A methionine sits on a loop of the chaperone protein TorD from Methanosarcinales, between an isoleucine and a glycine. Together with the helix that follows and several neighboring loops, it forms the site for a 63-residue minibinder.

Target sequence: MEKEFYKILSLVFHKPDREFTSYLRDGFIEDVKFLNEAVVSGFSTFLNENRKKDDEKFYEMLAVEYTRLFTTAIPQVPCPPYESMYREDVIMGHSTLSVLDFYNRAGLNVIEKFHDLPDHVAVELEFLYYLTENGFSAQHDSFMKEHFSKWVPKFCEDVKQNDRIGFYGHAAVILKDFINVENMNKE

Starting binder sequence: MYRIAVKLFNKDGEYKEKTVDYTVEDLFNEEFLEKQIKEFGEFKKEARAQGYKGGINIDFTEL

A model of the two together, with the target as the first chain:
């Protein structure tokens, strides 16, 4: 359950392509129904509100909003999806290197799936998925404490506040709530 | 091959830009990342000294 959560949210916060938006319309709700009913209902409501858009319009809506929230906006990107931006106010900071060190110690020095900076939210989620899938519980807890939970709650607040279409803000609320539960269980 | 392009804005909407081109292998190279940390730090310091203290824009592109 935990690893499927990480995998799904990594897909959500990665730049959407047409394969992903097709998945949102077919299979996504079934894959997230292990989450509580209010969470699933929020995603279902979003999909139903947009059900009459053809596939290209649906893709364009998500791609445009993704770009506006996370990549390129005037005068600034409201939700930069990189740890170093929240902790050090720079792209490619010391937290980027520290995150990479975690990846290397876990045996990820040749992983080809990481097609963004190591400290991108989607890449850190993929790493948490990897740690959970391989039973690396001590490393999972250290990475959550030392990296992921230090910045992602604030990132999620920014996404909730700035999302105009409802999808990314709903996912951000879910992610922030998950981190809060994880932190309470490990205290 | 990937590109990160960073813009720092002044209050008039003008900007300074720095770009980095990299491969997946570069991301797992500590020396490469240390070099980029230093260069982005210098870019930020120099741009801010010239009044480019406003918002930041980050663009990621697959080449």
């Amino acid at each position: 359950m935990e690893k499927e959560f990480y995998k799904i949210l990594s897909l959500v916060f990665h730049k959407p392509d047409r394969e992903f938006t097709s998945y949102l319309r077919d299979g996504f709700i079934e894959d997230v129904k292990f989450l509580n009913e209010a969470v699933v209902s929020g995603f279902s409501t979003f999909l139903n509100e947009n059900r009459k858009k053809d596939d290209e319009k649906f893709y364009e809506m998500l791609a445009v909003e993704y770009t506006r929230l996370f990549t390129t906006a005037i005068p600034q990107v409201p939700c930069p999806p990189y740890e170093s931006m929240y902790r050090e106010d720079v792209i490619m900071g010391h937290s980027t290197l520290s995150v990479l060190d975690f990846y290397n110690r876990a045996g990820l020095n040749v992983i080809e799936k990481f097609h963004d900076l190591p400290d991108h939210v989607a890449v850190e989620l993929e790493f948490l998925y990897y740690l959970t899938e391989n039973g690396f519980s001590a490393q999972h807890d250290s990475f959550m404490k030392e990296h992921f939970s230090k910045w992602v709650p604030k990132f999620c607040e920014d996404v909730k506040q700035n999302d105009r279409i409802g999808f990314y803000g709903h996912a951000a609320v879910i992610l922030k709530d998950f981190i809060n539960v994880e932190n309470m269980n490990k205290e | 091959m990937y590109r990160i392009a960073v813009k720092l804005f002044n209050k008039d909407g003008e900007y300074k830009e720095k770009t980095v081109d990299y491969t997946v292998e570069d991301l797992f190279n500590e020396e490469f990342l240390e070099k980029q940390i230093k260069e982005f730090g210098e870019f930020k310091k120099e741009a801010r000294a010239q009044g480019y203290k406003g918002g930041i824009n980050i663009d990621f592109t697959e080449l």

None of these binders was made or tested, so every structure and binding outcome is a prediction. Each variant is built on the best design so far and compared with it.

Q: Does changing binder Glu30 to Arg and Lys44 to Gln improve, impair or maintain binding?

A: It likely improves binding by a large margin. Both positions lie on the binder's second helix. Glu30 puts a negative charge near target Asp101, whereas Arg30 forms a salt bridge with it. Gln44 gives up lysine's salt bridge and hydrogen bond to target Asp89, but hydrogen-bonds to the backbone of target Ile91, while binder Arg48 picks up the Asp89 backbone. Turning repulsion into attraction plausibly helps, though neither edit can be credited alone. Both are carried forward.

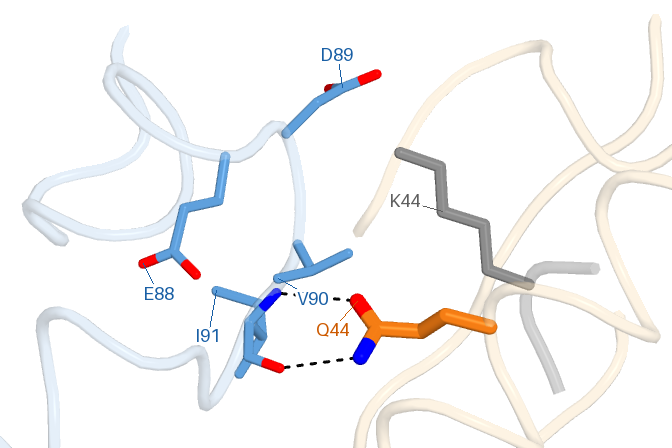
Binder Lys44 to Gln, with the old side chain in gray, the new one in orange, and target Glu88, Asp89, Val90 and Ile91 in blue. Here and below, any dashes link polar atoms that lie close in one sampled model; some don't hold up in repeat predictions, and the text doesn't count them.

Q: Is binder Ile37 to Val likely to harm binding?

A: No, it is likely beneficial. On the second helix, valine touches the same target residues as isoleucine: Met92, Gly93 and Leu97. Binder Arg30 also loses contact with Leu97. The contacts don't explain the gain, though a smaller side chain may sit more comfortably against the target backbone at Gly93. Val37 is kept.

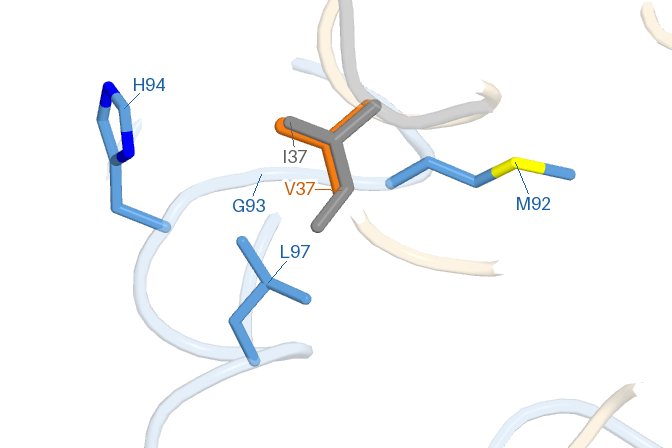
Binder Ile37 to Val, beside target Met92, Gly93, His94 and Leu97.

Q: How does a variant with binder Arg30 to Leu and Val37 to Phe fare against the target?

A: It is predicted to fare worse. Leu30 still touches target Leu100 but cannot form the salt bridge to Asp101. Phe37 trades target Met92 for His94, and binder Leu33 loses target Thr96 and Leu97. The missing charge, crowding by the ring, or both could be responsible. Neither edit is kept.

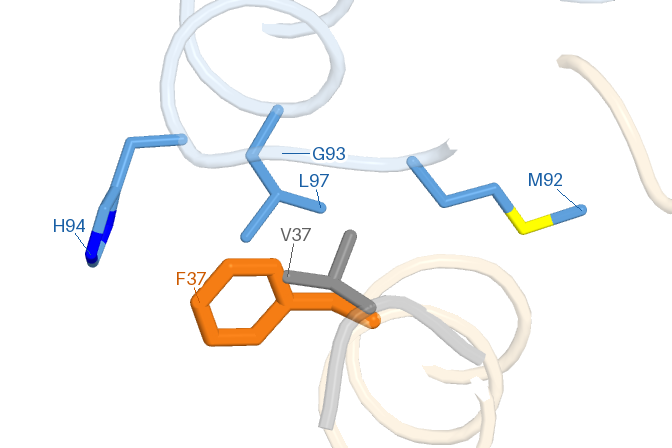
Binder Val37 to Phe, beside target Met92, Gly93, His94 and Leu97.

Q: Relative to the best design so far, does binder Leu33 to Tyr give tighter or looser binding?

A: Looser, by prediction. Leu33, on the second helix, nestles among target Thr96, Leu97, Leu100 and Pro118. Tyrosine keeps all but Thr96. Despite some new contacts elsewhere, binder Tyr2, Tyr22 and Val24 all lose hold of target His115, suggesting that the larger, more polar ring shifts how the binder sits. Leu33 stays.

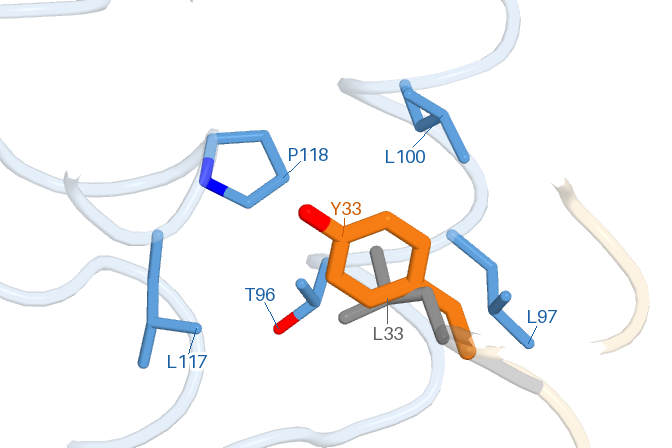
Binder Leu33 to Tyr, among target Thr96, Leu97, Leu100 and Pro118.

Q: Would binder Leu33 to Ile improve, impair or maintain binding?

A: It likely maintains binding. Isoleucine keeps target Leu97, Leu100 and Pro118 and, like tyrosine, loses Thr96, so that loss alone probably doesn't explain tyrosine's result. With a leucine-sized side chain here, the contacts with target His115 survive. The edit is not adopted.

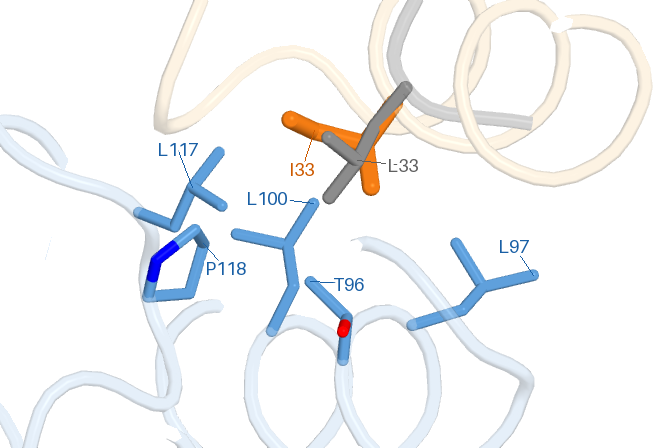
Binder Leu33 to Ile, among target Thr96, Leu97, Leu100 and Pro118.

Q: Is binder Asn57 to Gln likely to be harmful?

A: No, it is likely neutral. On the third strand, Asn57 hydrogen-bonds to the backbone of target Ala73 and Val77. The longer glutamine retains only a contact with target Thr72, which suggests that those bonds add little net benefit. Asn57 remains.

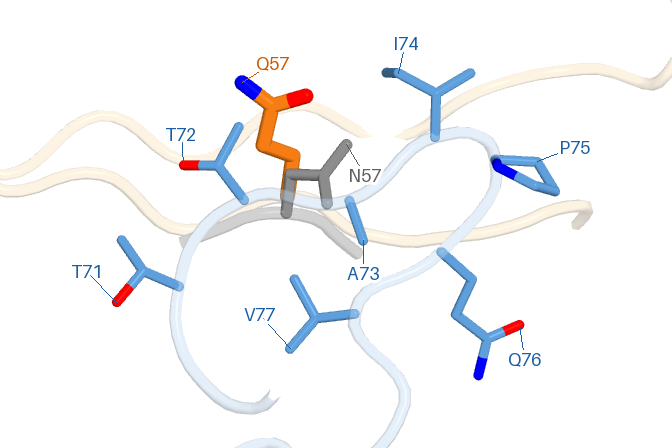
Binder Asn57 to Gln, along the target stretch from Thr71 to Val77.

Q: How does the binder fare with Phe60 to Ile?

A: It fares better in the prediction. This third-strand position moves its contact from target His115 to Asp116, and neighboring binder Asp59 now touches target Thr71. Isoleucine branches close to the backbone, a shape that suits strands, so it may help this one settle against the target. Ile60 is carried forward.

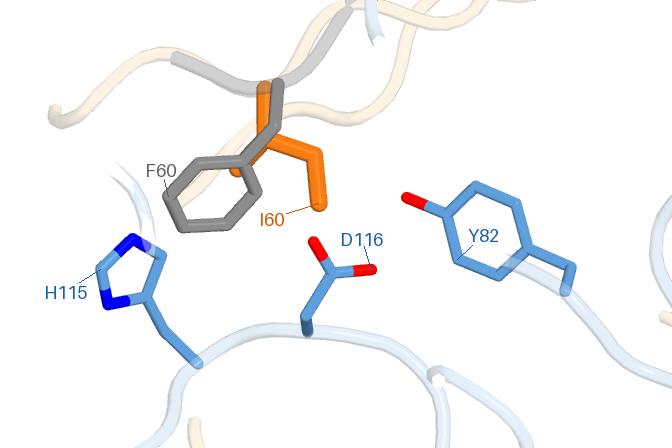
Binder Phe60 to Ile, near target Tyr82, His115 and Asp116.

Q: Does Ile58 to Thr make the binder tighter or looser?

A: Neither, as predicted affinity is about the same. The smaller, polar threonine keeps target Tyr82 but loses Ile91, and the third strand's backbone hydrogen bonds to target Thr71 and Val77 disappear. A new salt bridge between binder Arg48 and target Asp89 may compensate. Ile58 stays.

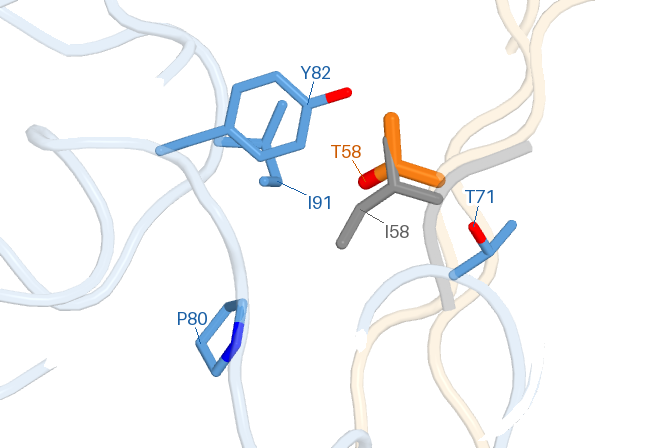
Binder Ile58 to Thr, with target Thr71, Pro80, Tyr82 and Ile91.

Q: Should we expect binder Ile58 to Leu to improve, impair or maintain binding?

A: It likely maintains binding. Leucine preserves the hydrophobic contacts with target Tyr82 and Ile91, although the strand again loses its backbone bonds to Thr71 and Val77. The position seems to tolerate modest changes in shape and polarity. The edit is set aside.

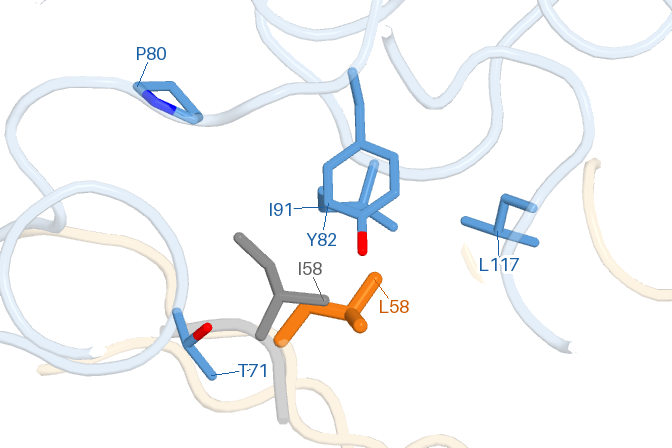
Binder Ile58 to Leu, with target Thr71, Pro80, Tyr82, Ile91 and Leu117.

Q: Is binder Arg30 to His likely to hurt binding?

A: No, it is likely neutral. Histidine replaces the salt bridge to target Asp101 with a hydrogen bond and rests against Leu97 as well as Leu100. A hydrogen-bonding partner for the aspartate may therefore serve about as well as a full positive charge. Arg30 is retained.

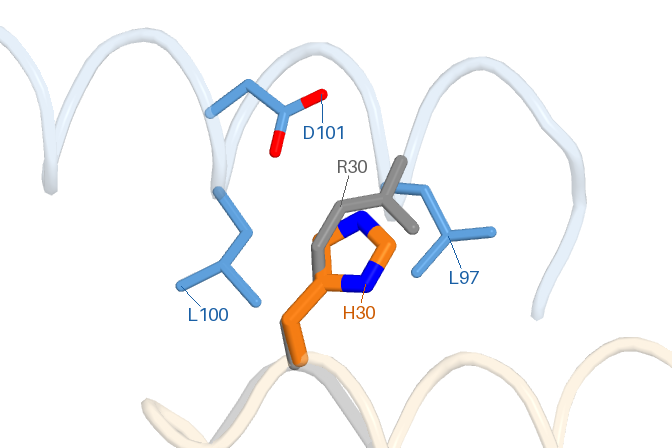
Binder Arg30 to His, beside target Leu97, Leu100 and Asp101.

Q: How does binder Val24 to Lys compare with the best design so far?

A: It is expected to fare about equally. On the first helix, valine touches target Val110 and His115. Lysine keeps His115, lets go of Val110 and reaches target Glu112, hydrogen-bonding to its backbone. This looks like an even trade of a hydrophobic contact for a polar one, and Val24 stays.

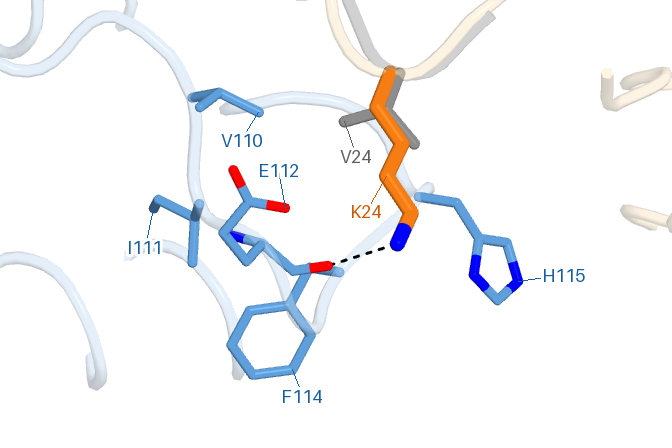
Binder Val24 to Lys, near target Val110, Glu112 and His115.

Q: Is the binder tighter or looser with Gly54 to Asp?

A: Neither, with computed affinity roughly unchanged. Glycine and aspartate alike only graze target Pro75 and Gln76 from this third-strand position, so the added charge probably has little to act on. The backbone of binder Ile56 gains a hydrogen bond to Gln76 without evident benefit. Gly54 remains.

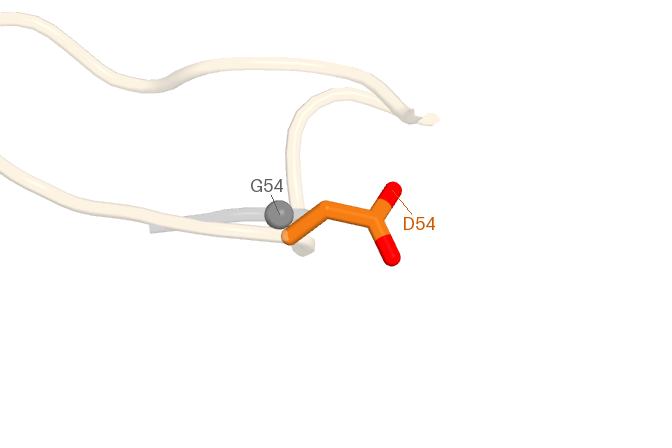
Binder Gly54 to Asp, with no target residue close enough to be drawn.

Q: Does binder Ile4 to Phe improve, impair or maintain binding?

A: It likely maintains binding. From the first strand, isoleucine lies against target Met92 and Leu117, and phenylalanine adds Ile91. This hydrophobic patch apparently has room for a ring but does not reward it. Ile4 is retained.

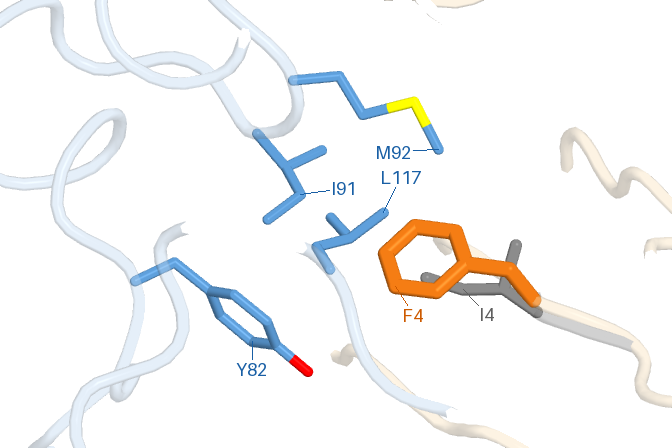
Binder Ile4 to Phe, with target Tyr82, Ile91, Met92 and Leu117.

Q: Is binder Gly55 to Leu likely to harm binding?

A: No, it is likely neutral. Glycine only brushes target Pro75 and Gln76. Leucine contacts target Met85 and Ile91 and forms a backbone hydrogen bond with Val77, but it takes these over from binder Ile56, which moves to target Ala73, Ile74 and Pro75. The third strand seems to slip so that a different residue does the same job. Gly55 stays.

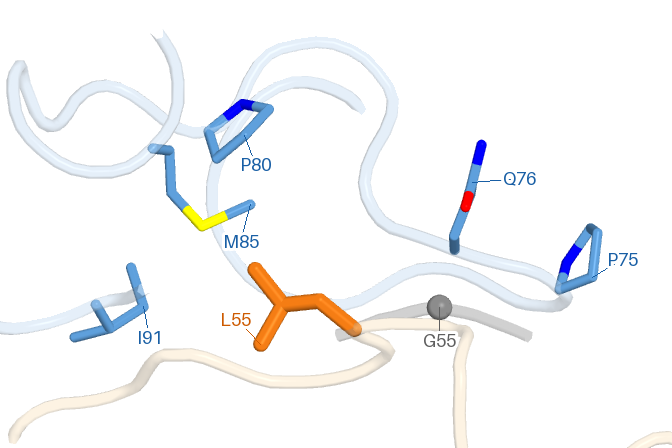
Binder Gly55 to Leu, with target Pro75, Gln76, Met85 and Ile91.

Q: With Ile60 now in the binder, how does Leu33 to Ile fare?

A: About equally, according to the prediction. Isoleucine again keeps target Leu97, Leu100 and Pro118 while losing Thr96. Nearby, binder Arg30 shifts from Leu100 to Leu97, which binder Val37 no longer touches. The helix appears to absorb this small rearrangement, and the edit is not kept.

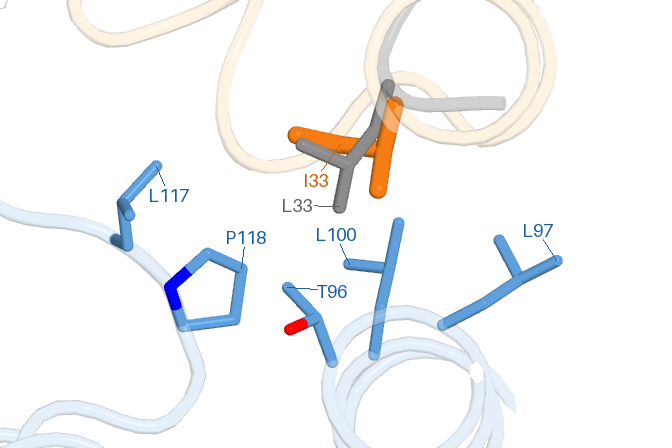
Binder Leu33 to Ile, among target Thr96, Leu97, Leu100, Leu117 and Pro118.

The best design overall carries Glu30 to Arg, Ile37 to Val, Lys44 to Gln and Phe60 to Ile. It is predicted to bind far better than the start, and its interface is modelled with confidence.

Final binder sequence: MYRIAVKLFNKDGEYKEKTVDYTVEDLFNREFLEKQVKEFGEFQKEARAQGYKGGINIDITEL

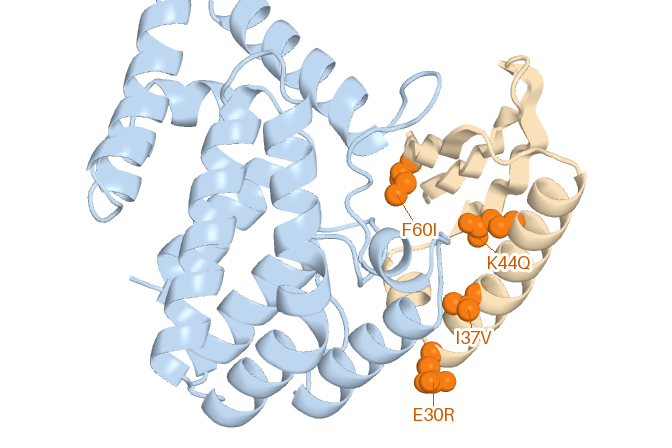
The final complex, with the target in pale blue, the binder in pale orange and the side chains that differ from the start as orange spheres.

The predictions favor a binder whose second helix fits closely along the target's Met92 loop and the helix after it. That means a partner for target Asp101 at binder position 30 (Arg or His), a medium aliphatic side chain at 33 (Leu or Ile) and a compact valine at 37. Gln44, bonded to the backbone of target Ile91, is favored in combination with Arg30.

On the third strand, they prefer isoleucine to phenylalanine at 60, while binder Ile56 and Ile58 supply backbone hydrogen bonds and cover target Tyr82, Met85 and Ile91. Binder Tyr2, Tyr22, Val24 and Leu27 gather around target His115, and binder Phe28 lies against target Leu100 and Tyr103, though of these only Val24 is varied. The edits at binder positions 4, 24, 54, 55, 57 and 58 make little predicted difference, even when they add contacts.

The predictions argue against tyrosine at binder position 33. Less certainly, because the evidence comes from paired edits, they also disfavor an acidic or purely hydrophobic side chain facing target Asp101 and a bulky ring at binder position 37.